Designing a Minibinder for Mitochondrial Glutaredoxin-2

The target is mitochondrial glutaredoxin-2 from an insect of the group Endopterygota. Glutaredoxins are small enzymes that use glutathione in thiol-disulfide exchange.

Target sequence: MSSKKLDLVKKLIESDFVVIFSKTFCPHCNVTKNIFEDIDQNFTAIELDRRKDCEEIQKVLKRITGARTVPRVFVNGVFIGGASDVKELYENGDLLKYLNNYNRT

The binder is a 73-residue miniprotein with this starting sequence: MSIAERMFEIISRSFKGFKEAGEDEIPIEDIKEFIEFILEMIKEYNFRREEIKKFIEYYEYLLKIVERKERNQ

The site on the target comprises the loop residues K23, T24, F25 and C26, an adjoining helical stretch bearing P27, H28, N30, V31, N34 and D38, and further helical residues including D49 and R50. The binder meets it with its first two helices and the loop between them. Every structure and outcome described here is computed, and none comes from a binding experiment.

Each design mutates the best binder so far, called the template, and replaces it only if predicted to be better. Mutated positions always belong to the binder.

The first design combines F18K and A21V in helix 1. With both, the template is predicted to be roughly matched as a binder, and it stays in place. The original side chains only graze target F25. K18 packs against that ring, as the hydrocarbon stem of lysine allows, and V21 rests on target D49. However, binder S14 and D30 lose their packing on F25 while I31 and F34 gain it, so the contacts seem mainly to be redistributed.

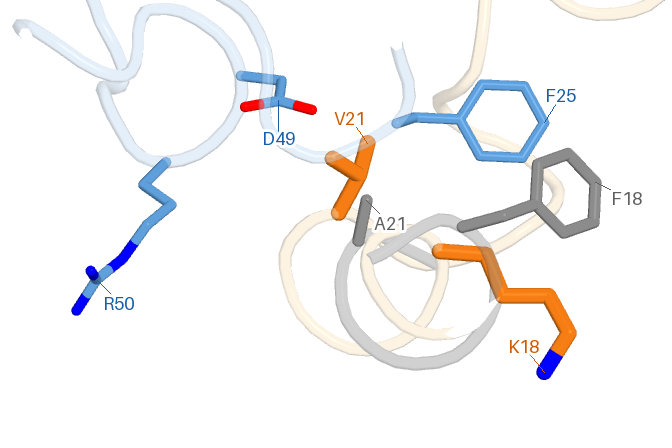
A21V and F18K beside target F25, D49 and R50, with old side chains gray, new ones orange and target residues blue. In every panel, a dashed line is a polar contact in that particular model; the description keeps to bonds found in a majority of the models.

Next come F18W and, in helix 2, E33Q. Here the pair sharply lowers predicted binding. Tryptophan, for all its bulk, reaches target F25 no better than phenylalanine, and Q33 gives up a faint contact with target H28. Binder R6 and S14 also lose packing on target N34 and F25, respectively. Either mutation could be responsible.

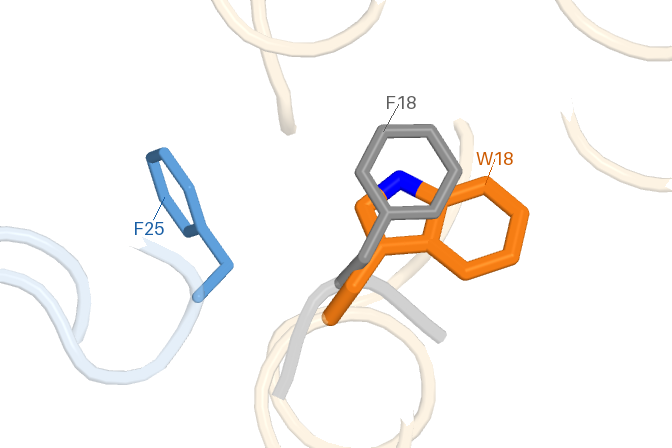
F18W beside target F25.

Adding I26V, in the loop between the helices, is expected to make binding weaker. Both side chains pack on target F25, but valine is one carbon smaller and probably covers less of the ring.

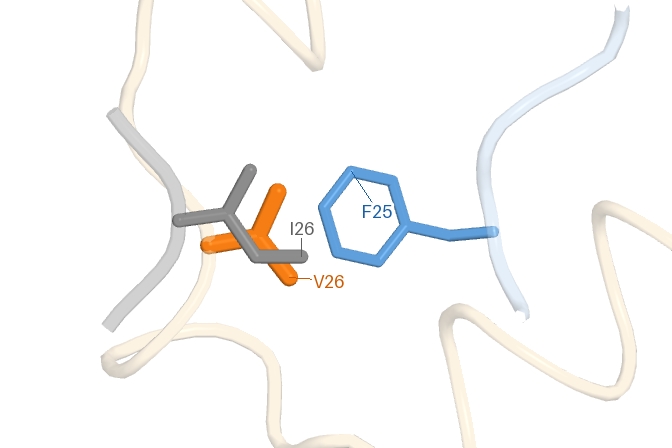
I26V beside target F25.

If S14Y and G17Y enter helix 1, the template is predicted to remain by far the better binder. The small S14 lies against target F25 and P27 and hydrogen-bonds to N30, while G17 skims T24 and F25. Both tyrosines find contacts, with Y14 bonding to the backbone of F25 and Y17 packing on that residue. Yet the binder shifts, pulling R6 off its packing with target N34, and I10 and R13 off N30. This face of the helix apparently lies too close to the target to accept both rings.

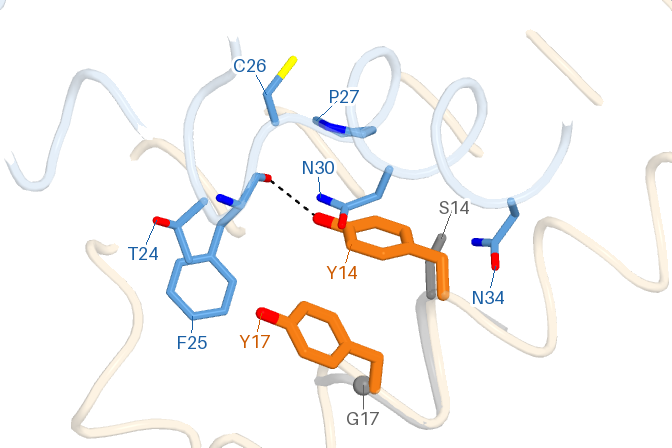
S14Y and G17Y near target T24, F25, C26, P27, N30 and N34, with the old binder laid onto the new pose.

The next mutation, R13K in helix 1, raises predicted binding. Arginine packs on target N30 and forms a salt bridge with E37, but sits near the like charge of K33. Lysine keeps both the packing and the awkward neighbor, and loses the bridge. Elsewhere, binder E33 settles against target H28, while binder R6 loses its salt bridge to target D38. These changes offer no clear explanation for the gain. R13K is carried forward into the template.

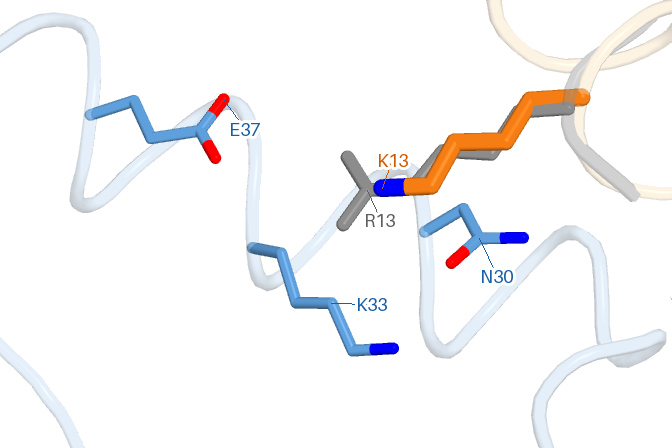
R13K beside target N30, K33 and E37.

Introducing I10Q in helix 1 and F37Y in helix 2 is expected to make binding much weaker. In the template, I10 packs on target N30, V31 and N34, and F37 on P27, H28 and V31. The mutant cannot be placed reliably on the target. Both mutations bring polar groups to the hydrophobic surface around V31, where shedding water may be costly, but their effects cannot be separated.

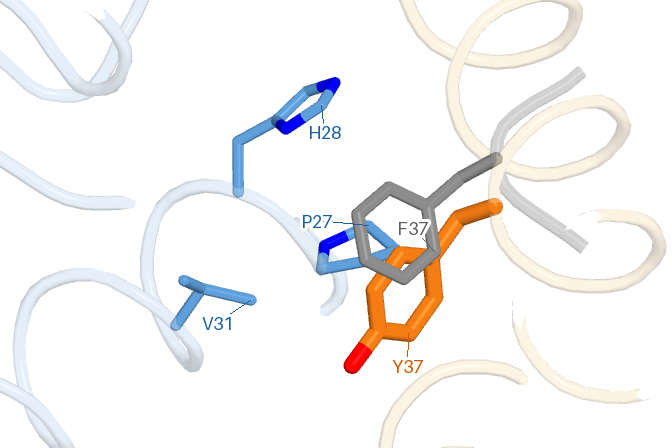
F37Y beside target P27, H28 and V31.

With I26W, the template is predicted to bind far better than the mutant. The packing of isoleucine on target F25 gives way to a complex whose arrangement is uncertain. An indole ring may simply be too large for this loop position.

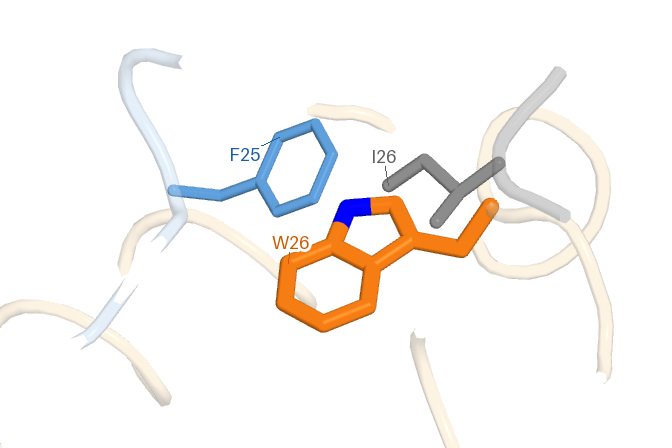
I26W beside target F25.

The helix 1 pair I10V and E20K keeps predicted binding about steady, so the template is retained. V10 still packs on target N30 and V31, and trades N34 for P27. K20 turns a salt bridge with target R50 into a meeting of like charges, though it packs against that arginine. Binder R6 meanwhile engages target N34 and D38. Either the bridge to R50 matters little or these gains offset its loss.

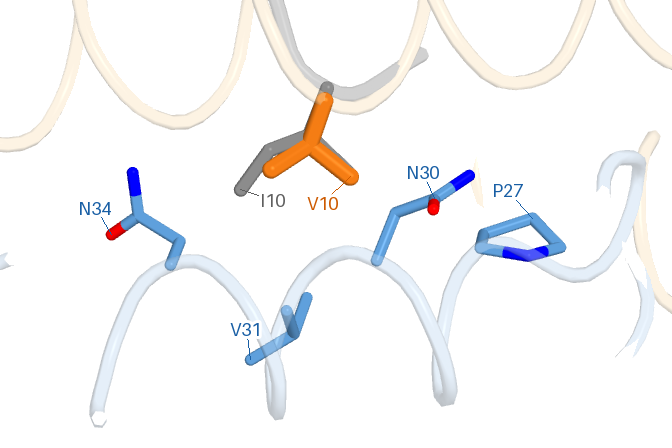
I10V beside target P27, N30, V31 and N34.

Substituting I10L is expected to weaken binding greatly. No dependable binding mode emerges to replace the packing of I10 on target N30, V31 and N34. Leucine has the same atoms as isoleucine but branches one carbon farther from the backbone, which suggests that this position reads shape as well as hydrophobicity.

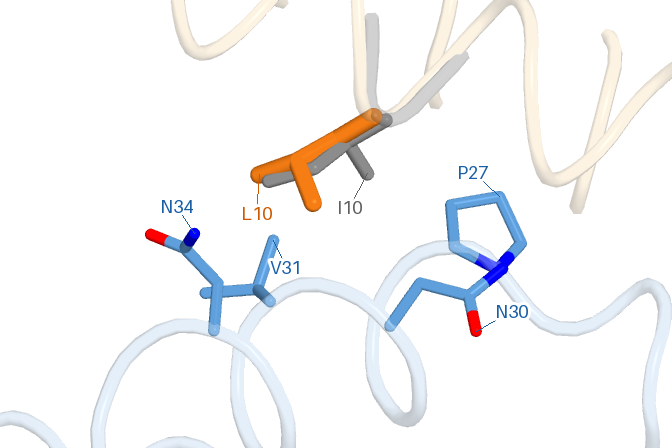
I10L beside target P27, N30, V31 and N34.

If I10A is made instead, the template is predicted to remain the better binder. Alanine still touches target N30 and V31 but no longer N34. Binder M7 gains contact with V31 and R6 bonds to N34 and D38, whereas binder F37 loses V31 and E33 loses H28. A methyl group seems to fit here while leaving the space underfilled.

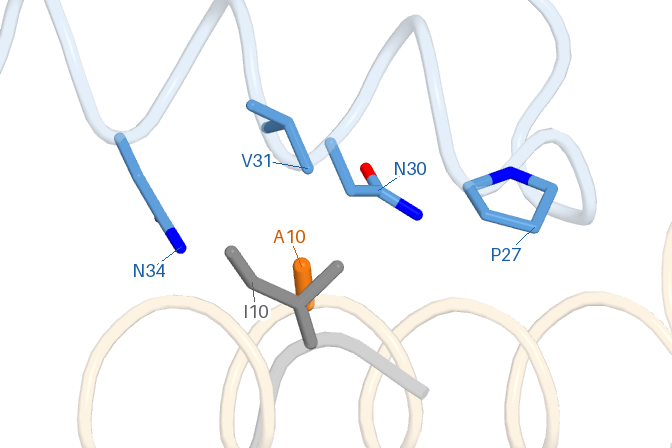
I10A beside target P27, N30, V31 and N34.

At the same position, I10F lowers predicted binding severely. The binder no longer has a well-defined place on the target. A rigid ring presumably cannot fit where isoleucine nestles against target N30, V31 and N34.

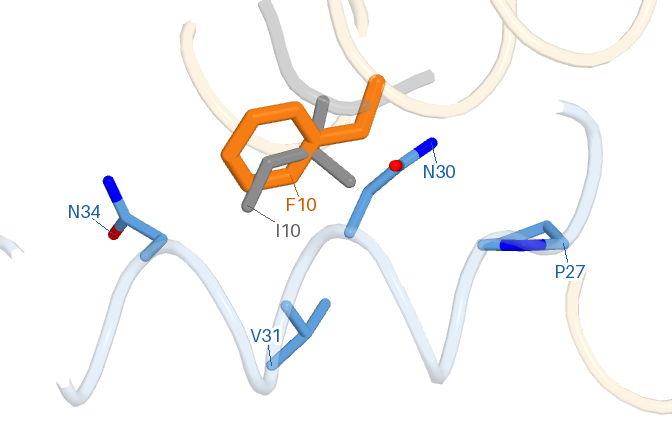
I10F beside target P27, N30, V31 and N34.

Adding R6Q in helix 1 together with I26V is expected to make little difference to binding, and neither is kept. R6 only brushes target N34 and D38 in this template, so little is lost when glutamine makes no lasting contact. V26 stays on target F25, and binder I10 gains packing on P27. The earlier predicted cost of I26V is not evident, but both R6Q and R13K are now present, so the cause is unclear.

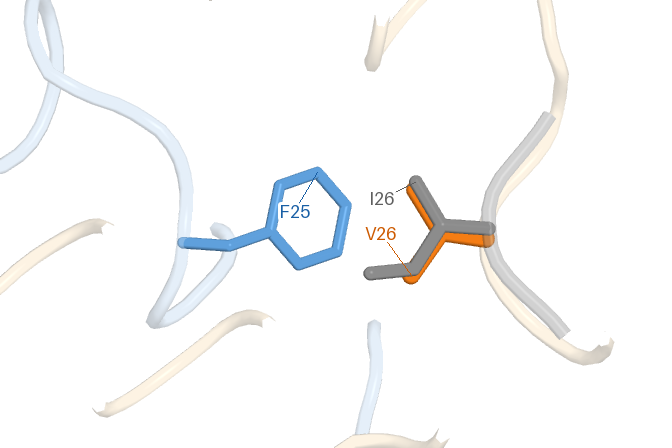
I26V beside target F25.

If D30I and F34N are made in helix 2, the template is predicted to be much the stronger binder. D30 forms a salt bridge with target K23 and packs on F25, while F34 covers P27. With both replaced, the binder's position becomes unreliable. Isoleucine cannot pair with a charge and asparagine offers proline little nonpolar surface, so either change could do the damage.

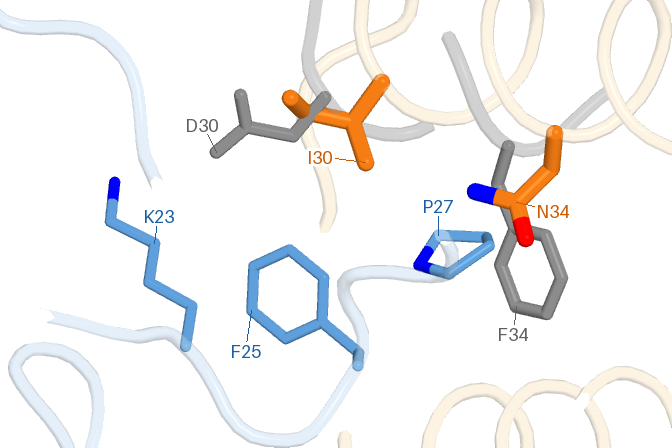
D30I and F34N beside target K23, F25 and P27.

Back in the loop, I26A lowers predicted binding. Alanine still reaches target F25, but with only a methyl group. As with valine alone, the contact survives and probably buries less surface.

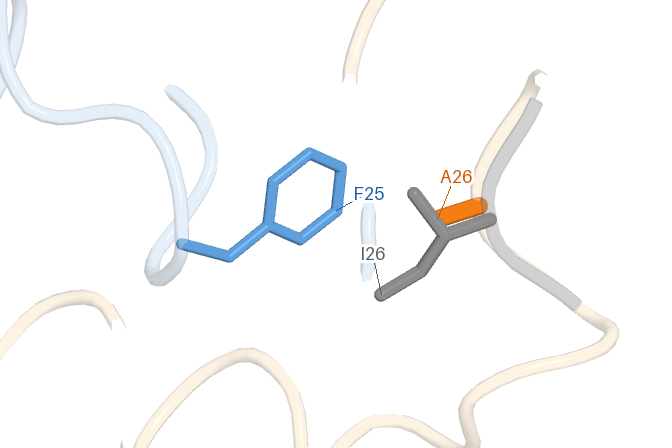
I26A beside target F25.

Combining R6K with I26Q is expected to make binding far weaker. K6 skirts target N34 and D38 just as arginine does. Q26 remains against target F25, and binder F18 gains packing there. A polar amide is a plausible liability beside that ring, although this design does not isolate it.

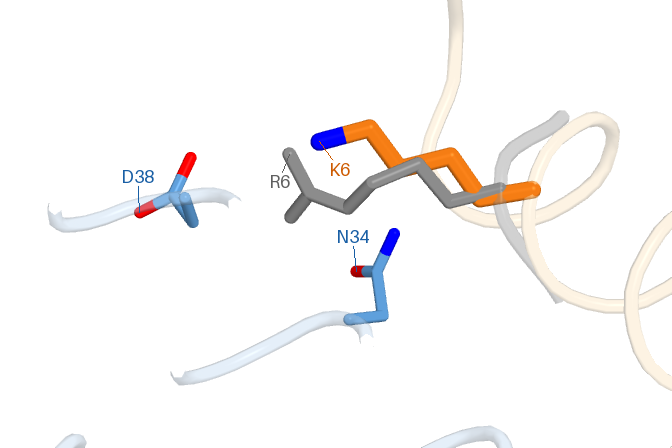
R6K beside target N34 and D38.

With G17A in helix 1 and F47Y in a later loop, the template is predicted to be outperformed. Where glycine scarcely meets target T24 and F25, alanine packs on both, and it also generally stabilizes helices. Binder M7 and F18 gain packing on target V31 and F25, respectively, while binder K13 leaves target N30 and K33, and the bridge from binder E20 to target R50 disappears. Position 47 makes no persistent target contact in either form. G17A is thus the likelier contributor, though it is not tested alone. Both mutations join the template.

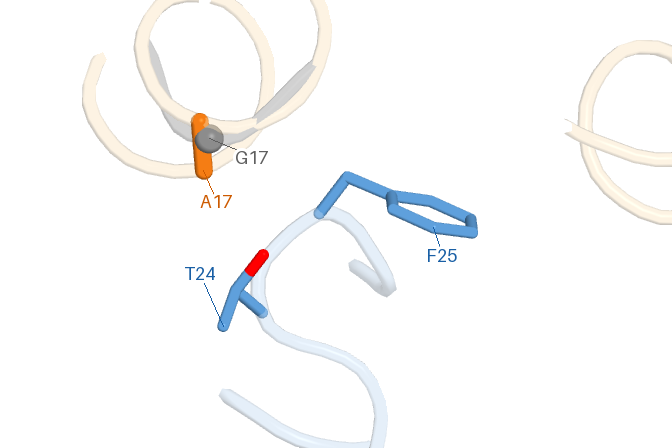
G17A beside target T24 and F25.

In helix 2, F37M lowers predicted binding steeply. Methionine retains target P27 and H28 but loses V31, and binder E33 also slips off H28. A flexible chain seems a poor substitute for a broad, flat ring spanning this patch.

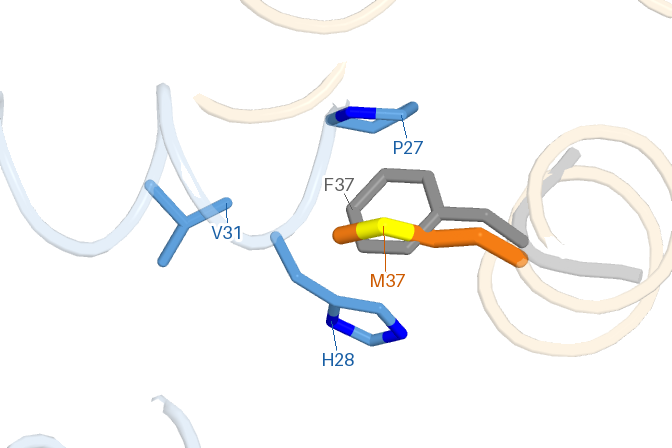
F37M beside target P27, H28 and V31.

Adding I31M, also in helix 2, is expected to make binding much weaker. Neither side chain holds a contact with the target, though binder F18 loses its packing on target F25. The contacts explain little here, and position 31 may act indirectly by supporting the binder's own fold.

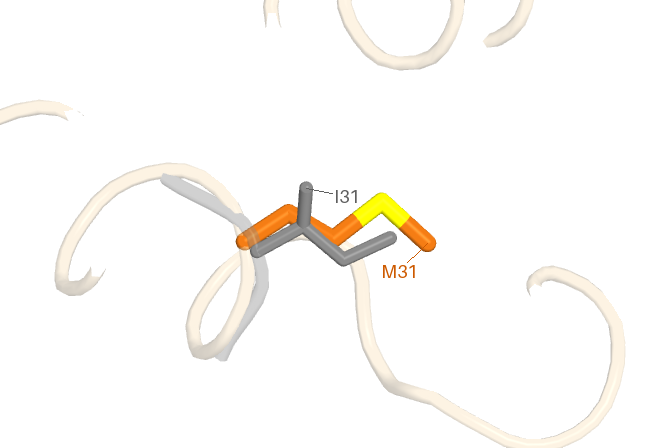
I31M in the binder, with no target residue close enough to be drawn.

If I3E and I10V are made in helix 1, the template is predicted to be about matched, and it is kept. Position 3 has no stable target contact before or after. V10 holds target V31 and gains P27 while releasing N30 and N34. Binder K13 returns to N30, as R6 and F18 lose packing. Valine again appears tolerated, perhaps because it branches where isoleucine does.

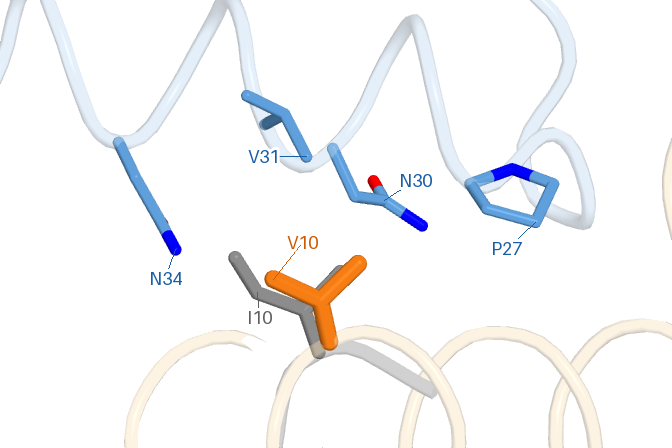
I10V beside target P27, N30, V31 and N34.

The best design overall carries R13K, G17A and F47Y. It is predicted to bind far better than the starting binder, and its interface is modelled with confidence.

Final sequence: MSIAERMFEIISKSFKAFKEAGEDEIPIEDIKEFIEFILEMIKEYNYRREEIKKFIEYYEYLLKIVERKERNQ

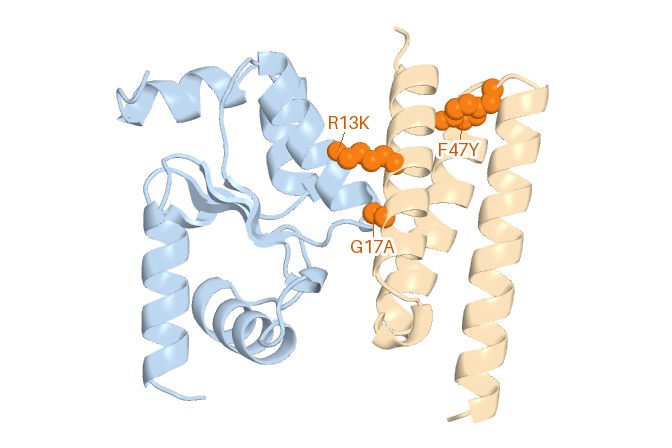
The whole final complex, with the target pale blue, the binder pale orange and side chains that differ from the start as orange spheres.

The predictions favor a binder that fits closely around target F25, P27 and V31. Binder position 10 suits isoleucine, with valine tolerated in the pairs tested, while alanine, leucine and phenylalanine all fare worse. Position 37 favors phenylalanine across target P27, H28 and V31. Position 26 favors a medium-sized aliphatic side chain against F25, with isoleucine the safest choice. Positions 14 and 17 appear to need small residues, serine and alanine in the best design. D30 and F34 are best kept as partners for target K23 and P27, although they are only changed together, and I31 is worth preserving despite its lack of steady target contact.

The charged rim of helix 1 looks more forgiving. Lysine is preferred to arginine at position 13, and the salt bridges to target E37, D38 and R50 are all absent from the best design. The predictions argue chiefly against bulky rings where the fit is tight, against trimming side chains that cover the hydrophobic patch, and, more tentatively, against placing polar groups on it.